Researcher: The binder covers a surface of strands, loops and a short helical stretch on a DUF5004 domain-containing protein from Paraflavitalea.

The target: MKTIPFLTILLIAGLLFTGCRPDGYEPIGNANDNITAISGAWKLTKVTQTDAESQRKGFPYAVEDITTLFNYASLQLTFNLASGAPSTFTINNGSAPPITGITSGTWSVDDIKTPKTISLKNGAITEAMTLGSYPNSVNGKLKVKVTRTDVATNKLLIVYDYEFSR

The starting 74-residue minibinder: MKVEVEYEGNTLTFYGKRGRVMAYVNGYLQKTYLLESLNPPTKEEFYSAIREWLKSVEVSDKDIEEIMKEVKSQ

A model of the two together, with the target as the first chain:
Amino acid sequence: MKTIPFLTILLIAGLLFTGCRPDGYEPIGNANDNITAISGAWKLTKVTQTDAESQRKGFPYAVEDITTLFNYASLQLTFNLASGAPSTFTINNGSAPPITGITSGTWSVDDIKTPKTISLKNGAITEAMTLGSYPNSVNGKLKVKVTRTDVATNKLLIVYDYEFSR
Amino acid sequence: MKVEVEYEGNTLTFYGKRGRVMAYVNGYLQKTYLLESLNPPTKEEFYSAIREWLKSVEVSDKDIEEIMKEVKSQ
């Protein structure tokens, strides 16, 4: 019996069950352009972690840029379109830590004109990422947020902010 | 200070910086130990936090000793 696999499950469970919706920056974009702007191939260029417990305690270094602590720069994300609509996605982790529990499947959004949440699905597994920006309004960058929540207490544990460029 | 060890198919990473010792599994933060000062951890503080974390996730005493040998060799 391996004592460590439950830690991996905790990471996936946090990604799978959260619908966390932080009050993020939500620029007004052209509705026809937002899905197109999200689509395509993306390279992960910045990863910031926030330790929510440390932040609640007022610790001054609760936020950490971990981009180079782990080889995140090797990760690539692709969102495909079919007939102008969201279709498949793939994530090639390279040597980076996984940012999601699934690395292929289909993607969708909560609102085609003003998406706030990207949903990833493979079979019965669904995961969510919160949009932090539209690529049209931030110089071609895609920003998404993924949170981990303690299953037992429902307290926020960690926020990961991922910034992609192309 | 940063050390990485392989244990039962997982990469354990321990990172000490600015009053913290952090434990990661496969790149995912599991625990942050806040120290009394904001200085970088001493080696003693770093090793103590690692032992405490390994015990808290029920790694056997035998395996903890083997892991700490690897940690101290780095």

Modeller: Every structure and effect on binding here is computed; none is measured.

Researcher: Tell me plainly whether K69E in the binder is predicted to help or harm binding.

Modeller: Neither, really. Both lysine and glutamate lack steady target contacts from this second-helix position. The starting design remains the running best.

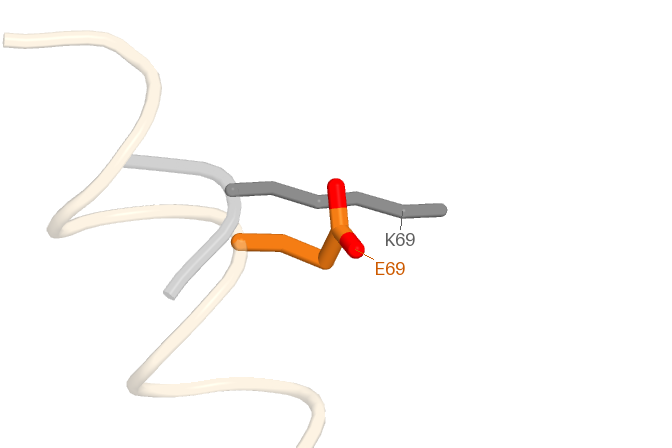
K69E has no target residue close enough to draw; close-ups show old side chains gray, new ones orange and target residues blue. Here and below, any dashes link polar atoms that lie close in one sampled model; the discussion ignores those that don't recur across predictions.

Researcher: Is predicted binding enhanced by L29V with V57L?

Modeller: No, diminished. On the binder's fourth strand, valine still touches target I158 but loses leucine's backbone hydrogen bonds to R148 and Y160. Binder 57, in the first helix, loses its faint contacts, and the pose shifts. Either mutation could be responsible.

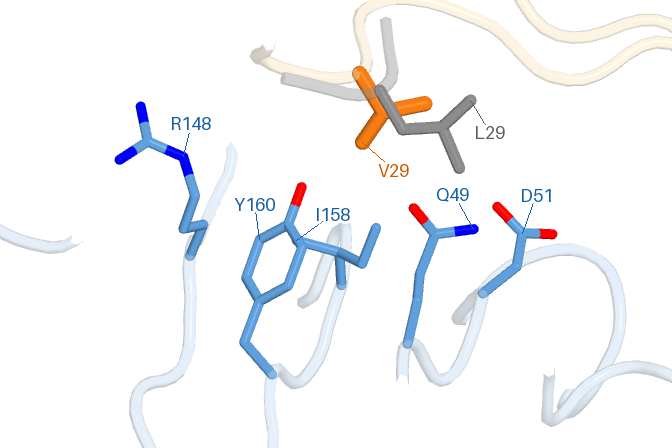
L29V beside target R148, I158 and Y160.

Researcher: Does L29Y alone represent a predicted improvement?

Modeller: Yes, an improvement. Tyrosine keeps those backbone bonds and the I158 contact, and also reaches target D51 and L157. Its broad ring probably covers this patch better. This becomes the running best.

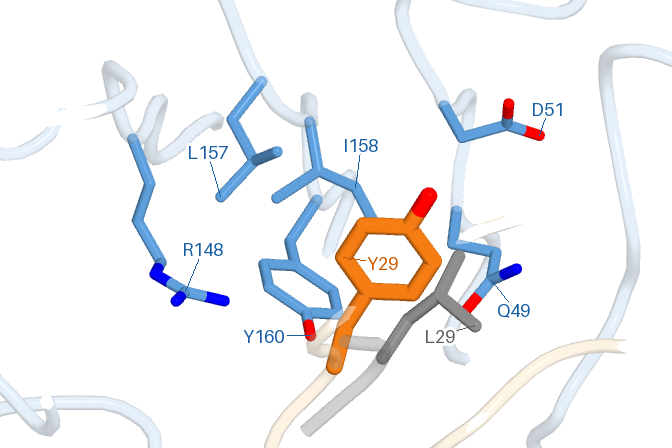
L29Y beside target D51, L157 and I158.

Researcher: True or false: R18I with S60Y would outperform the running best in predicted binding.

Modeller: False, it would underperform badly. Both are binder loop positions, and 60 makes no steady contact either way. Isoleucine 18 still rests against target Y61 but cannot keep arginine's salt bridge to E64, a plausible but unisolated cause.

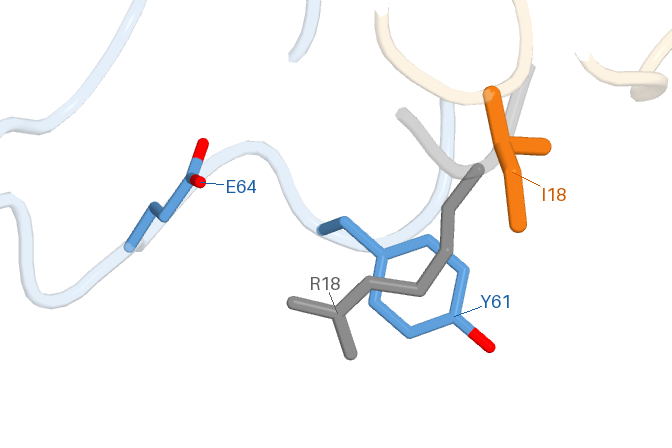
R18I beside target Y61 and E64.

Researcher: Does S60Q reduce predicted affinity?

Modeller: No, it leaves it about as is. Glutamine, like serine, finds no lasting partner on the target, so serine stays.

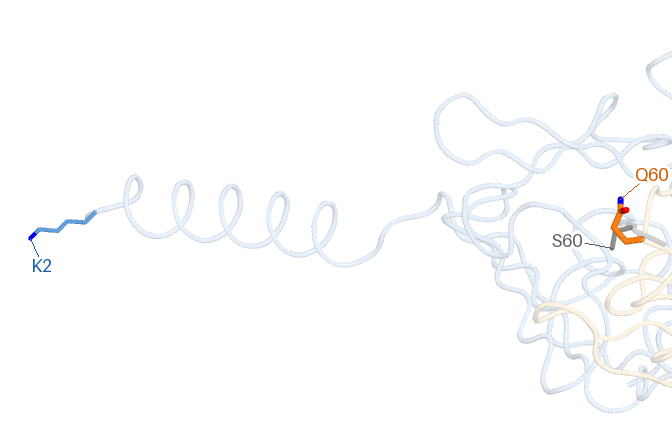
S60Q near target K2.

Researcher: After Y28R with L34F, does the modelled binder bind more or less avidly?

Modeller: More avidly, it seems, and both carry forward. On the fourth strand, tyrosine 28 only grazed the target, while arginine lies against target R148 despite their like charges. Phenylalanine 34 meets the same target E53, S54, K57 and F59 as leucine, perhaps more fully. Binder K31 and T32 also gain bonds to E53. The credit can't be divided.

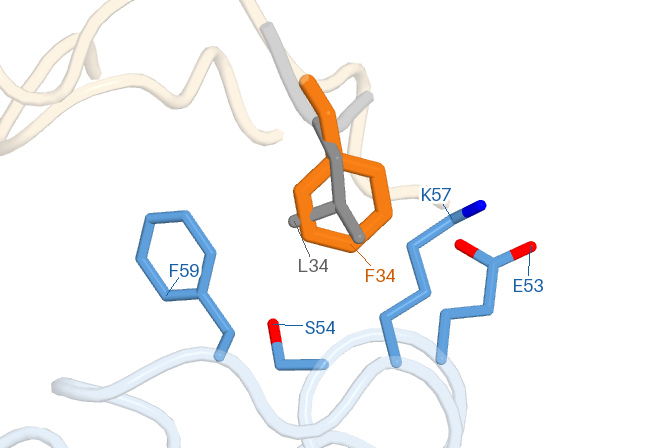
L34F beside target E53, S54, K57 and F59.

Researcher: Does L12V with R20W help or harm predicted binding?

Modeller: It harms it greatly, leaving no reliable pose. Binder L12, on the second strand, touched target F6. R20, on the third, lay against target F59 and Y61, hydrogen-bonded to Y61's backbone and paired with E64. Tryptophan lacks that charge, though L12V may contribute too.

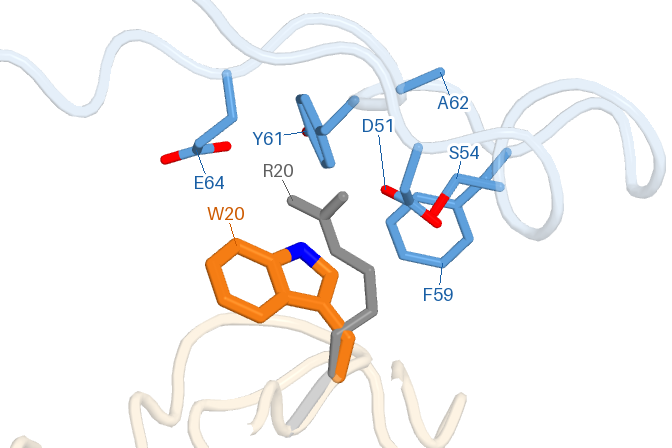
R20W, laid onto the earlier pose, beside target F59, Y61 and E64.

Researcher: Does R28D enhance computed binding?

Modeller: No, it is sharply diminished. Aspartate forms a salt bridge with target R148, but arginine's packing there goes, as do binder Y29's contact with target D51 and binder K31's packing against E53. A long side chain may matter more here than complementary charge.

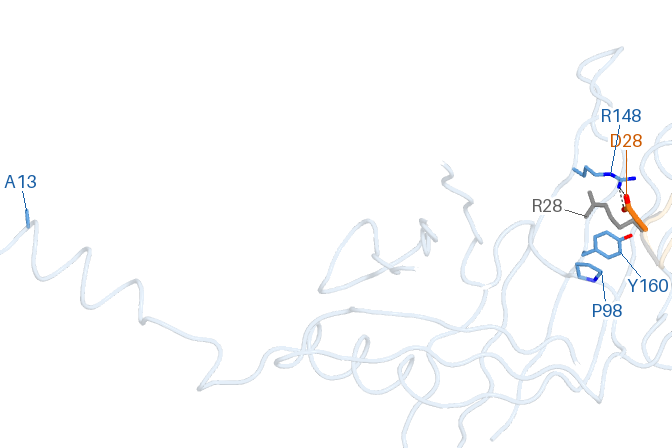
R28D beside target P98, R148 and Y160.

Researcher: Is E8D with Y29F a predicted improvement?

Modeller: No, neither better nor worse, so neither is kept. Binder loop position 8 loses only glancing contacts. Phenylalanine 29 retains tyrosine's partners, suggesting the ring matters more than the hydroxyl. Binder K31 loses its salt bridge to target E53 without evident cost.

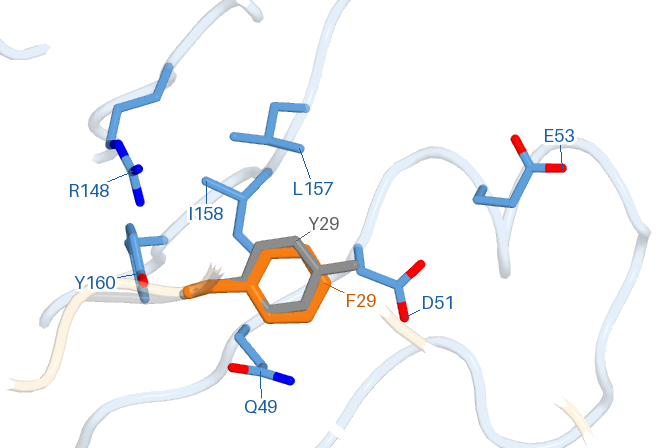
Y29F beside target D51, L157 and I158.

Researcher: True or false: reverting with Y29L would beat the running best in the predictions.

Modeller: False, it would fall far short. Leucine keeps target I158 and the backbone bond to R148, but loses D51, L157 and the bond to Y160. That again argues for a ring.

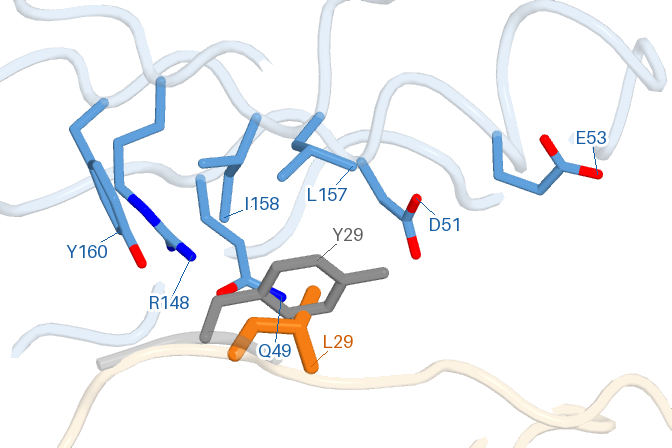
Y29L beside target D51, L157, I158 and Y160.

Researcher: Does Y29H reduce predicted affinity?

Modeller: Yes, steeply. Histidine touches target Q49 and I158, but misses D51 and L157 and loses the backbone bond to Y160. Its ring is probably too small and polar for this partly hydrophobic patch.

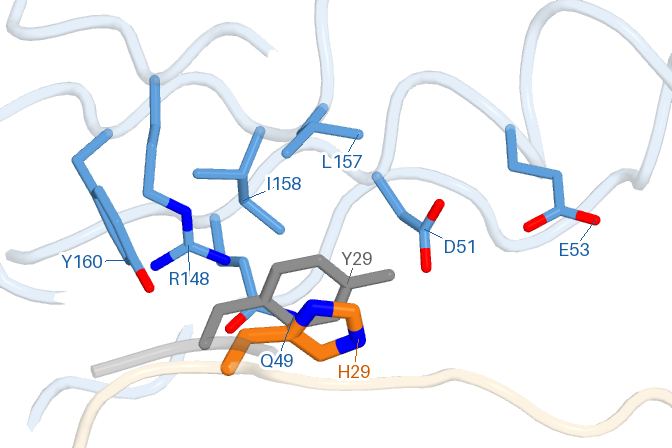
Y29H beside target Q49, L157 and I158.

Researcher: After R20F, is modelled binding more or less avid?

Modeller: Far less avid, it seems, with no dependable pose. This time the loss of binder R20 is isolated. Phenylalanine might suit target F59 and Y61, but can supply neither the hydrogen bond to Y61's backbone nor the charge for E64.

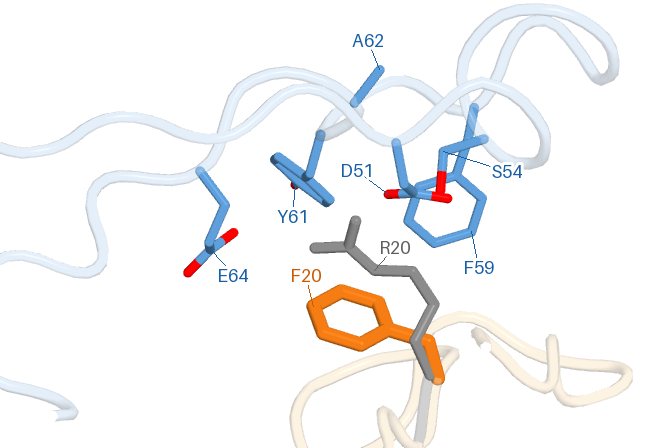
R20F, laid onto the earlier pose, beside target F59, Y61 and E64.

Researcher: Plainly, is R18I with G19L expected to help or harm binding?

Modeller: It harms it severely, and the complex has no trustworthy arrangement. In this binder loop, R18 rested on target Y61 and G19 brushed F59. Leucine might strain a turn that needs glycine, but the two mutations can't be separated.

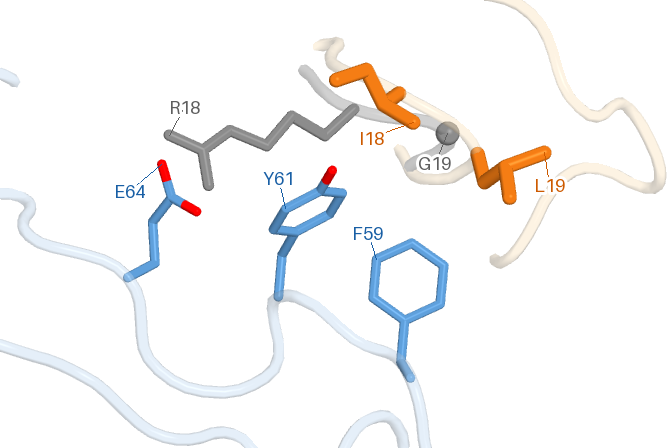
R18I and G19L, laid onto the earlier pose, beside target F59, Y61 and E64.

Researcher: Is predicted binding enhanced by M22L with R28Y?

Modeller: No, diminished. Leucine 22, on the binder's third strand, only skims the target, as methionine did. Tyrosine 28 keeps contact with target R148 and adds P98, so the contacts don't readily explain the decline.

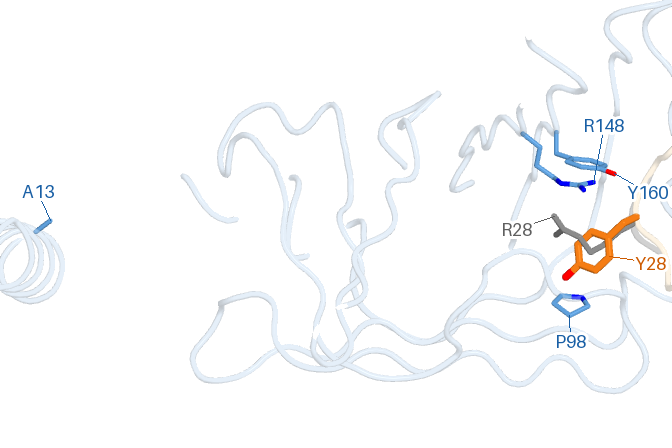
R28Y beside target P98 and R148.

Researcher: Does R18I with V57I improve predicted binding?

Modeller: No, it is a large regression. Isoleucine 18 still meets target Y61, but binder R20 loses its salt bridge to E64, and binder 57 loses target F6 and I9. All three mutants containing R18I fare badly, which implicates it, though it never appears alone.

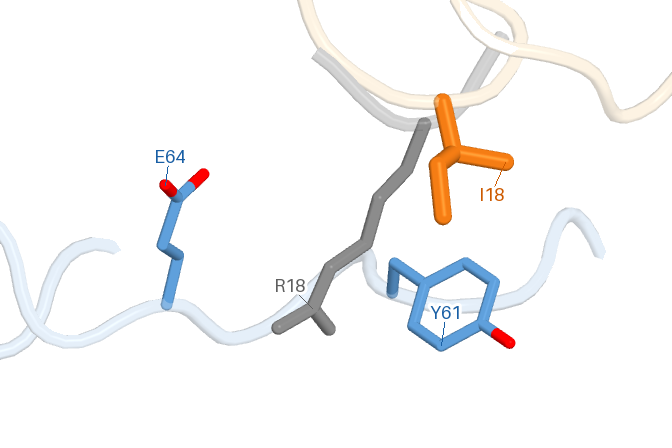
R18I beside target Y61 and E64.

Researcher: True or false: T32S with P40D would outperform the running best in computed binding.

Modeller: True, and both carry forward. On the fourth strand, serine keeps threonine's hydrogen bond to target D51 and backbone bond to E53. Loop position 40 has no steady contact before or after. Binder Y15 gains packing against target E64, and binder Y24 against Q49, but the mutated residues' own contacts don't explain the gain.

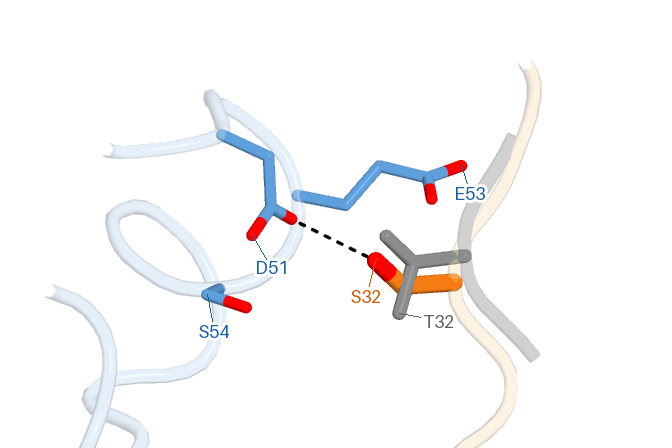
T32S beside target D51, E53 and S54.

Researcher: Does S32H reduce predicted affinity?

Modeller: Yes, it reduces it. Histidine bonds to and presses against target D51 and E53, but binder Y29 loses packing with D51 and L157, and binder F34 with E53. The bulkier residue seems to crowd its neighbours.

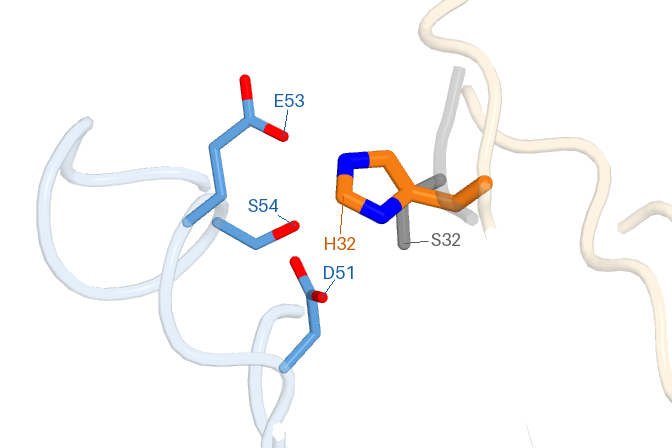
S32H beside target D51, E53 and S54.

Researcher: After R28Y with Y29L, does the modelled binder bind more or less avidly?

Modeller: Much less avidly, it seems. Tyrosine 28 trades target R148 for P98. Leucine 29 still touches target D51 and I158, but loses L157 and tyrosine's hydrogen bonds to D51 and E53. This fits the earlier drop from Y29L alone, though R28Y may contribute.

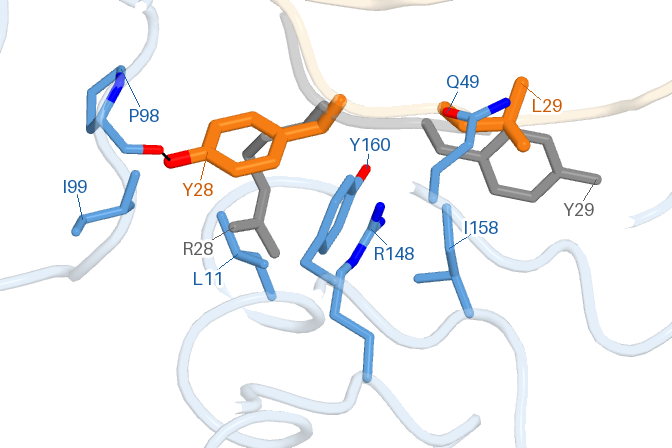
Y29L and R28Y, with the old binder laid onto the new pose, beside target P98, R148, I158 and Y160.

Researcher: Which design is best overall?

Modeller: The one carrying Y28R, L29Y, T32S, L34F and P40D. It is predicted to bind far better than the start, with a confidently modelled interface.

Its sequence: MKVEVEYEGNTLTFYGKRGRVMAYVNGRYQKSYFLESLNDPTKEEFYSAIREWLKSVEVSDKDIEEIMKEVKSQ

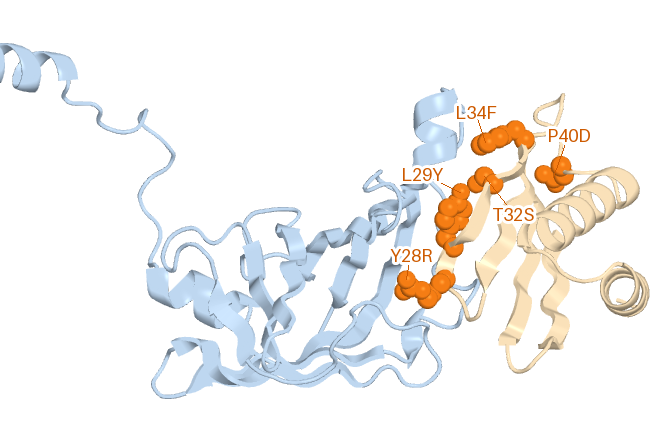
The final complex, target pale blue and binder pale orange, with side chains that differ from the start as orange spheres.

Researcher: What does this target want from a binder?

Modeller: The predictions favor arginine at binder 20, against the target's F59, Y61 and E64, and tyrosine or phenylalanine at 29, spanning target D51, L157 and I158. They favor arginine at 28 beside target R148, a small hydroxyl residue at 32 for target D51 and, less certainly, arginine at 18 and phenylalanine at 34. Binder Y15, Y24 and L38 also cover the target's hydrophobic loop residues, though their roles are untested.

The predictions disfavor aromatics at binder 20, leucine or histidine at 29, histidine at 32 and aspartate at 28, where a new salt bridge doesn't make up for what is lost.